A glycine flanked by two histidines lay in the middle of the binding site on bacterial 6-carboxy-5,6,7,8-tetrahydropterin synthase, among strands bordered by loops. A 66-residue minibinder faced this surface with two helices. All structures and binding effects described here were predicted by computer and should not be taken as experimental findings.

Target: MQELIITKIFSFGAAHNLDSYHGKCENLHGHNYRLEVSVKGVPDNEGMVIDYKVLKEIINKTVIEKLDHKYLNEVLDFSPTSENLLIWMKEKLENKLNSENYKLYKLVLWETESNKASIYV

Starting binder: QSSEERRREYLERLRKFMIELTLAAVYLGGEMQKAADSEEDRRRIRRRFDPLFEAMAAFSAWIASQ

This is the structural model for those sequences.
């Protein structure tokens, strides 16, 4: 069977202060984030790499519900840069999206329409 | 309570109001995207909100400097 990559896109909105330069960030920022979640695998007997409803449920419960409509500095114990968010998401999702026929492959986080960060698993 | 303590408490209240205001704007952007009928419309909404978030960040910095 051919390996395929499927991608589902999620949205969440949040605010953060970045301690981006010598702990002096007074710059409170809101973002309408987009998160692309890519899973790589071989279709099962029903022709799916993973059911999109299952993928939706895992991502919503593990990531979106923790971050959406939050002031990220109050709910996370690290500086909530896009890079650190991606590292955190990989850690939380890697073992949840790992099956005989598929694995988490890539995460892309859009902070704005022009700025994105990516992590391969 | 000293004048310095009163000023510090006042500035902390302003900071908290700005967090709430920023989250409200984020919420509005999210709700408008949910109501949109196409990905093109959702992209247009996000592109309209990005400058608003930049302006709000600048305003928050100005408040913090007072």
């Amino acid at each position: 069977m051919q390996e395929l990559i499927i991608t589902k896109i999620f949205s969440f909105g949040a605010a953060h202060n970045l301690d981006s330069y010598h702990g002096k960030c007074e710059n409170l920022h809101g973002h309408n984030y987009r998160l692309e979640v890519s899973v790589k695998g071989v279709p099962d007997n029903e022709g799916m790499v993973i059911d999109y409803k299952v993928l939706k449920e895992i991502i919503n419960k593990t990531v979106i519900e923790k971050l959406d409509h939050k002031y990220l500095n109050e709910v996370l114990d690290f500086s909530p840069t896009s890079e650190n968010l991606l590292i955190w998401m990989k850690e939380k999702l890697e073992n949840k999206l790992n099956s005989e026929n598929y694995k988490l492959y890539k995460l892309v986080l859009w902070e704005t329409e022009s700025n994105k960060a990516s992590i391969y698993v | 309570q000293s004048s310095e303590e009163r000023r510090r408490e006042y500035l902390e209240r302003l900071r908290k109001f700005m967090i709430e205001l920023t989250l409200a704007a984020v919420y509005l952007g999210g709700e408008m995207q949910k109501a949109a009928d196409s990905e093109e419309d959702r992209r247009r909404i996000r592109r309209r909100f990005d400058p608003l978030f930049e302006a709000m960040a600048a305003f928050s910095a100005w408040i913090a400097s007072q």

The first design carried Arg15→Leu/Ile19→Phe/Ala58→Thr, and the predicted verdict was reduced binding. On helix 1, Leu15 traded a hydrogen bond to target Tyr71 for packing against target Cys25. Phe19 kept target Leu28 but likewise left Tyr71 for Cys25, while Thr58 made no lasting contact. Drawing two side chains away from the tyrosine may have been costly.

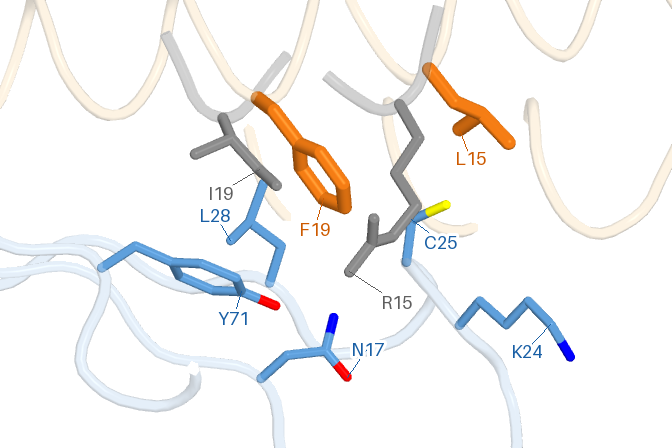
Ile19→Phe and Arg15→Leu near target Cys25, Leu28 and Tyr71, with old side chains gray, new ones orange and target residues blue. Each close-up shows one of several predicted models, with close polar atoms joined by dashes; the discussion ignores those that don't recur across predictions.

With Gln33→Arg/Asp50→Gly included, the binder was expected to underperform the working design, still the starting sequence. No reliable pose emerged. Gln33 had only grazed target Asn32, but Asp50 on helix 2 had packed against target Thr112 and hydrogen-bonded to the backbone of target Glu113. Glycine has no side chain for either job and tends to loosen helices.

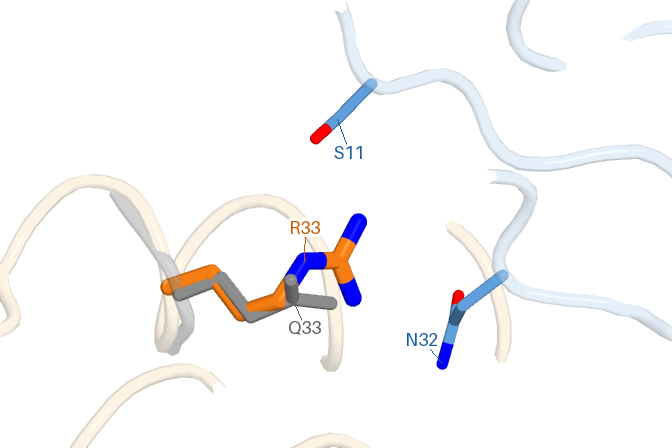
Gln33→Arg near target Ser11 and Asn32.

The Arg15→Gln/Val26→Thr variant's predicted affinity sank below that of the working design. Gln15 lost the bond to target Tyr71. Thr26 kept a backbone hydrogen bond to target Asn32 but shifted from target Gly13 and Ala14 toward His31. Its hydroxyl may have suited this close-packed strand surface less well than valine's methyl.

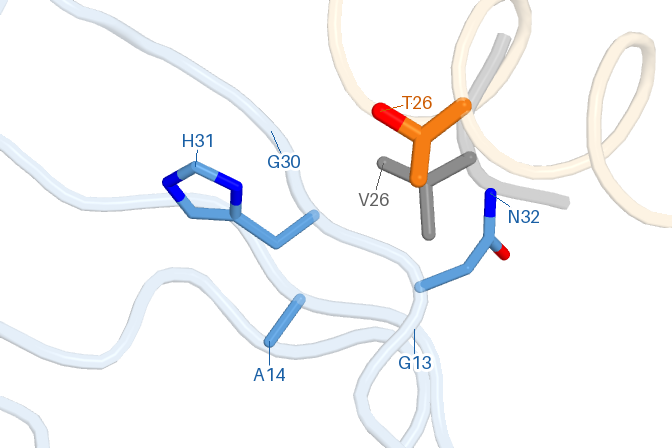
Val26→Thr among target Gly13, Ala14, Gly30, His31 and Asn32.

With Thr22→Arg/Gly29→His/Arg43→Lys in place, modelled binding fell sharply, and the pose became uncertain. Binder Thr22 had rested on target Leu28, and binder Gly29 had skimmed target Asn32, so much larger residues plausibly crowded the interface. Arg43 had been only a marginal contact.

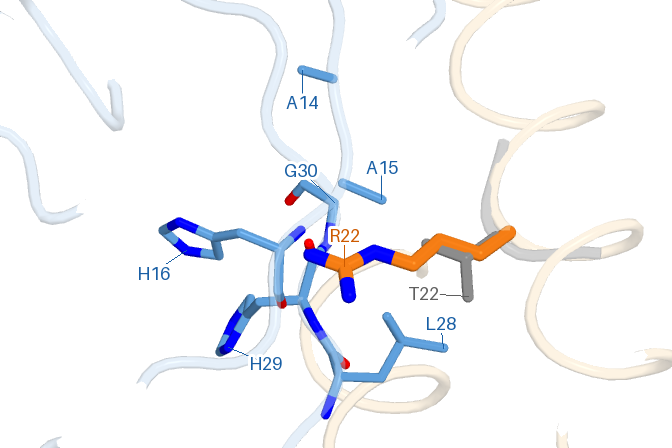
Thr22→Arg laid onto the earlier design's pose, near target Ala15, Leu28 and His29.

The bottom line on Arg15→Ala/Arg47→Pro was essentially unchanged predicted binding, so the working design stayed. Ala15 settled against target Lys24 and Cys25, and Pro47 still touched target Glu113. New packing by binder Met18 and Ser60 may have offset the losses, but the bond from position 15 to target Tyr71 appeared dispensable.

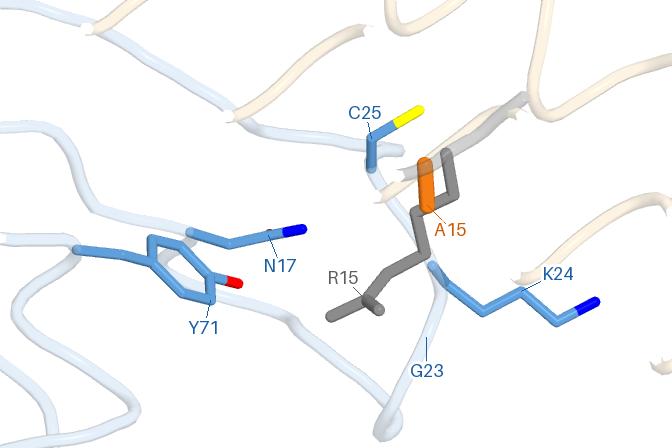
Arg15→Ala near target Lys24, Cys25 and Tyr71.

For Arg43→Lys/Arg46→Lys, the computed verdict was weaker binding. Position 43 remained peripheral. Arg46 had formed a salt bridge with target Glu113 while lying near the like-charged target Arg34. Lys46 lost that bridge, instead bonding to the backbone of target Asn32 and packing on Thr112 and Glu113. It may thus have kept a positive charge without the compensating ion pair.

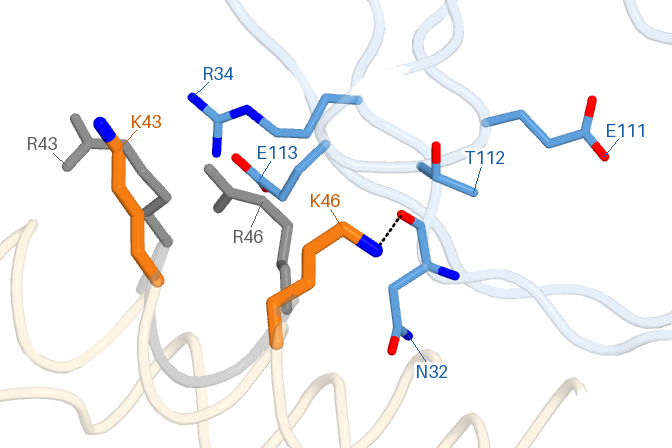
Arg46→Lys and Arg43→Lys near target Asn32, Arg34, Thr112 and Glu113.

Once Arg15→Tyr/Pro51→Arg was included, the binder was predicted to outbind the working design by a wide margin, and replaced it. The contacts did not explain the gain: Tyr15 only brushed target Asn17 and Cys25, and position 51 had no steady partner before or after. Removing a proline may have stabilized helix 2, although neither substitution was tested alone.

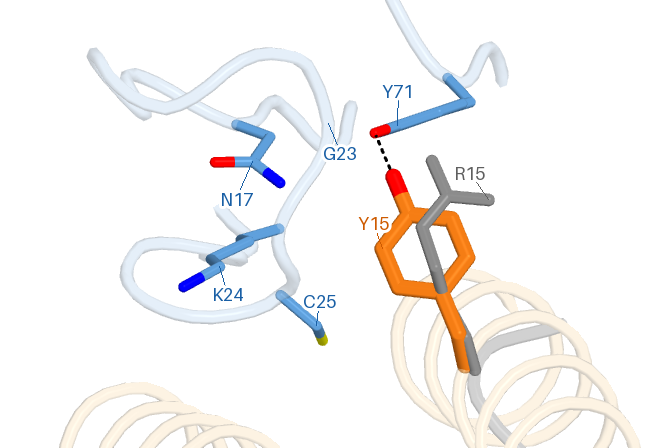
Arg15→Tyr near target Asn17, Cys25 and Tyr71.

The Leu23→Ile/Tyr27→His/Phe49→Met variant's expected affinity dropped far below that of the new working design. Leu23 had bridged target Ala15 and Lys70, whereas Ile23 touched only target Tyr71, suggesting that a branch nearer the backbone fitted poorly. His27 added a hydrogen bond to target His69, and position 49 stayed marginal.

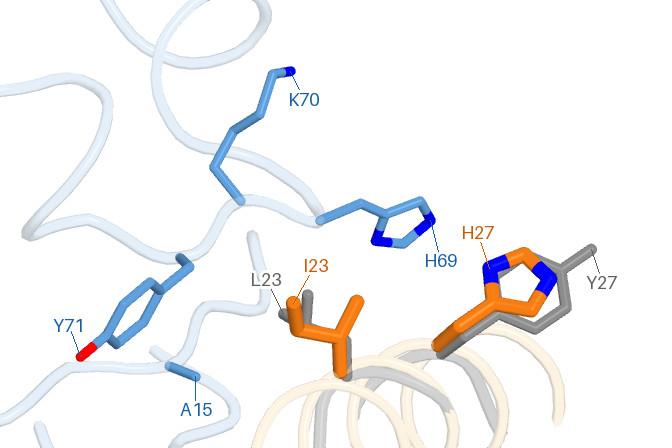
Leu23→Ile and Tyr27→His near target Ala15, His69, Lys70 and Tyr71.

With Arg46→Tyr/Phe53→Met in place, predicted binding stayed about level, and neither substitution was kept. Tyr46 gave up both the salt bridge to target Glu113 and the repulsion from target Arg34, while binder Arg42 took over the bridge. Phe53 had covered target Gly30, His31 and Asn32; Met53 covered target His29 and Gly30, apparently an adequate nonpolar stand-in.

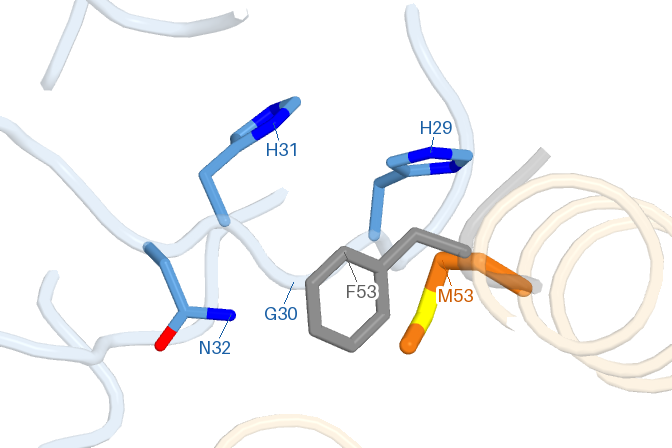
Phe53→Met over target His29, Gly30, His31 and Asn32.

Tyr27→His/Arg46→Gln/Ser60→Trp came down to improved predicted binding, and became the working design. Gln46 made the contacts seen with lysine, bonding to the backbone of target Asn32 and packing on Thr112 and Glu113, but brought no charge near target Arg34. Trp60 offered target Leu28 a broader surface than serine had, and His27 still lay against target His69. Credit could not be divided among the three.

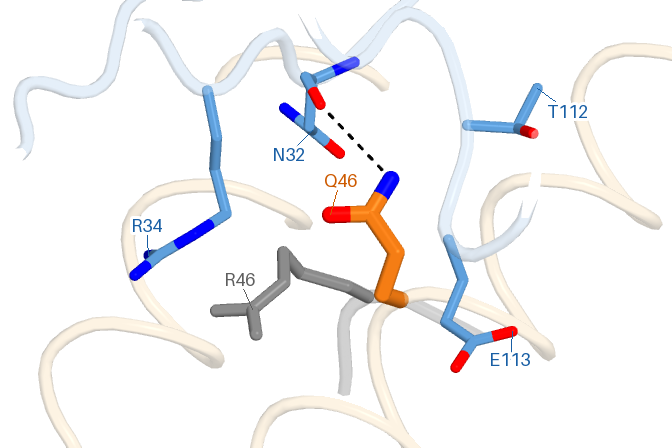
Arg46→Gln among target Asn32, Arg34, Thr112 and Glu113.

The modelled verdict on Leu23→Phe/Gln33→Val/Ala57→Pro was greatly reduced binding. Leu23 had by now nestled among target Ala14, Ala15, His69 and Lys70; the bulkier Phe23 lost Ala14 and His69 and reached Tyr71. Val33 had no stable contact. Pro57 still met target His29 but may have distorted helix 2.

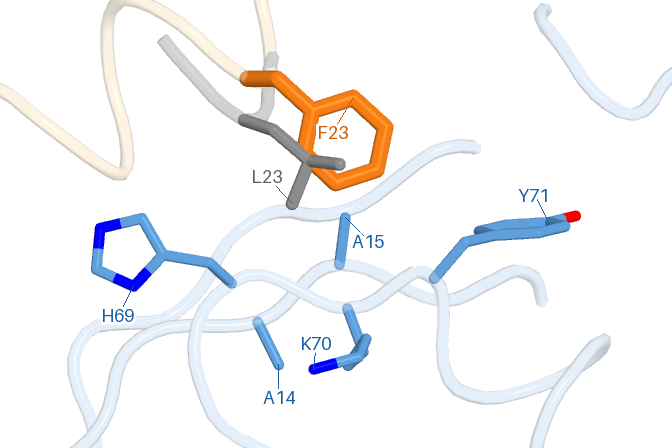
Leu23→Phe among target Ala14, Ala15, His69, Lys70 and Tyr71.

Carrying Arg47→Lys/Ala57→Tyr/Ala61→Ser, the binder was expected to trail the working design badly. Lys47 lost the salt bridge that Arg47 had come to form with target Glu113. Tyr57 left target His29 for Glu26 and Asn27, hydrogen-bonding to the latter, and Ser61 loosened the packing on target Glu26. The ring probably could not fit where alanine had.

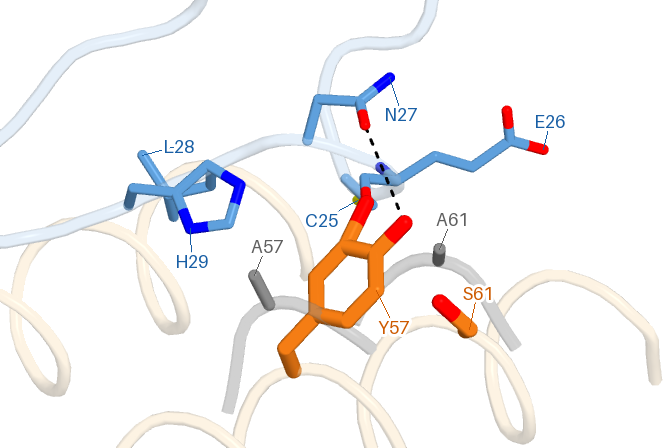
Ala57→Tyr and Ala61→Ser near target Glu26, Asn27 and His29.

The Phe49→Trp/Ala57→Leu variant's computed affinity also fell far below that of the working design. Trp49 lost a faint contact with target Asn32, and Leu57 moved from target His29 to Leu28. This again hinted that position 57 had room for little more than a methyl group.

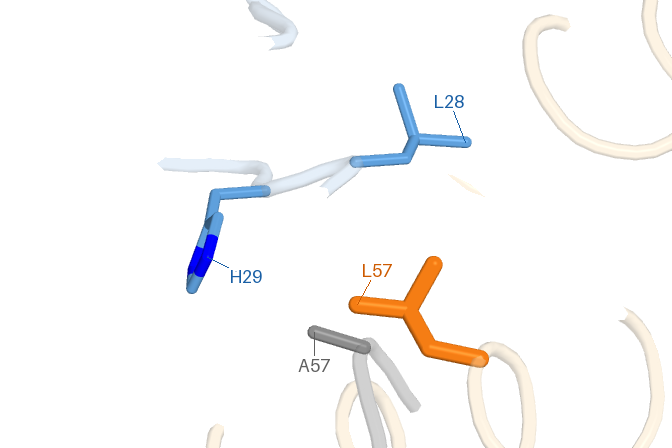
Ala57→Leu near target Leu28 and His29.

With Val26→Leu/Gln46→Arg/Glu54→Ala in place, predicted binding fell steeply. Leu26 lost target Gly30 and the backbone bond to target Asn32, while binder Leu23 lost target Ala14 and Ala15, as though the longer side chain had propped helix 1 away. Arg46 regained its salt bridge but surrendered glutamine's bond to target Asn32. Position 54 only skimmed target His29 either way.

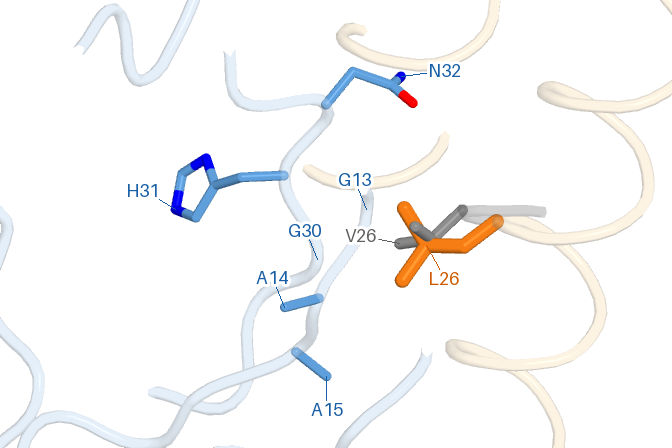
Val26→Leu near target Gly13, Ala14, Gly30 and Asn32.

The bottom line on Tyr15→Arg/Val26→Ala/Ala64→Leu was stronger modelled binding, and all three were carried forward. Ala26 touched less of the target than valine but kept Gly13 and the backbone bond to Asn32, perhaps letting the helix sit closer. Target Glu26 gained a salt bridge from Arg15, packing from the previously idle position 64 and a hydrogen bond from Trp60. Together these may have outweighed tyrosine's lost packing on target Lys24 and Cys25.

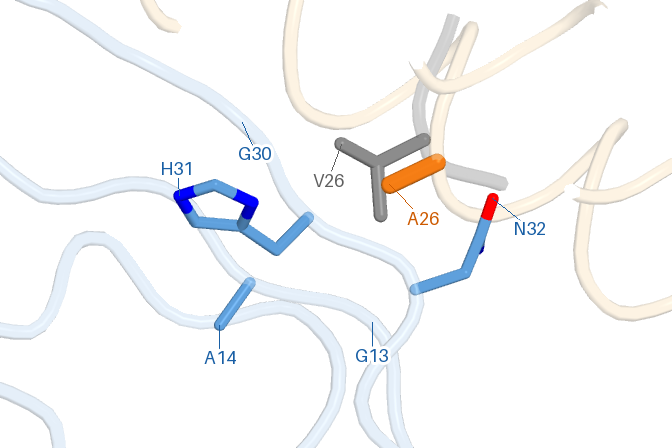
Val26→Ala near target Gly13, Ala14, Gly30 and Asn32.

For Ile19→Val/Arg47→Lys/Asp50→Ser, the predicted verdict was much weaker binding. Val19 kept target Leu28 and Tyr71, but target Glu113 lost its salt bridges to binder positions 43 and 47 and its backbone hydrogen bond to position 50. The shorter lysine and serine seemed unable to sustain that network.

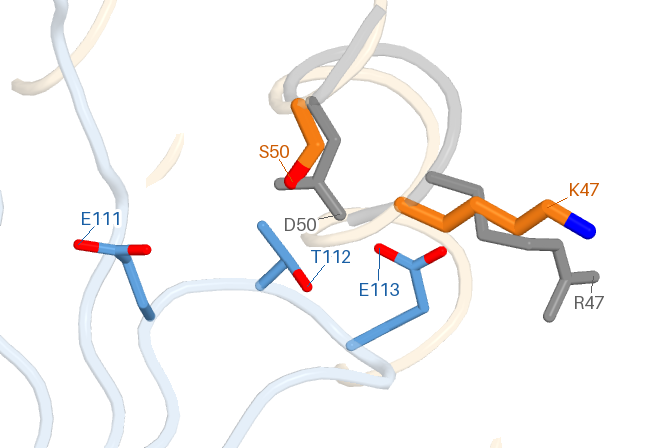
Asp50→Ser and Arg47→Lys near target Glu111, Thr112 and Glu113.

The best design overall was the one produced by Tyr15→Arg/Val26→Ala/Ala64→Leu. It had a confidently modelled interface and was predicted to bind far better than the start, from which it differed by Val26→Ala/Tyr27→His/Arg46→Gln/Pro51→Arg/Ser60→Trp/Ala64→Leu.

Final binder: QSSEERRREYLERLRKFMIELTLAAAHLGGEMQKAADSEEDRRRIQRRFDRLFEAMAAFWAWILSQ

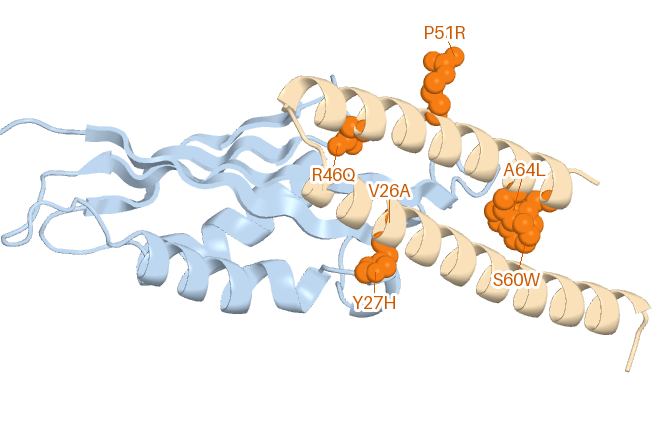
The final complex, with the target pale blue, the binder pale orange and side chains that differ from the start as orange spheres.

Because substitutions always came in groups, the preferences at single positions remained inferences. In the center, the predictions favored a close nonpolar fit: small Ala26 against target Gly13, Ala57 against target His29, Leu23 between the target's Ala14–Ala15 strand and His69–Lys70 loop, and Ile19 on target Leu28 and Tyr71. Phe53 covered target Gly30 to Asn32, where methionine also seemed tolerated.

At the edges, the predictions favored polar partners for two target glutamates. Glu113 was held by the binder's Arg43, Arg47, Asp50 and neutral Gln46, and Glu26 by Arg15, Trp60 and Leu64. They disfavored designs with added bulk at binder positions 22, 26, 29 or 57, isoleucine or phenylalanine at 23, lysine at 46 or 47, or a shortened side chain at 50.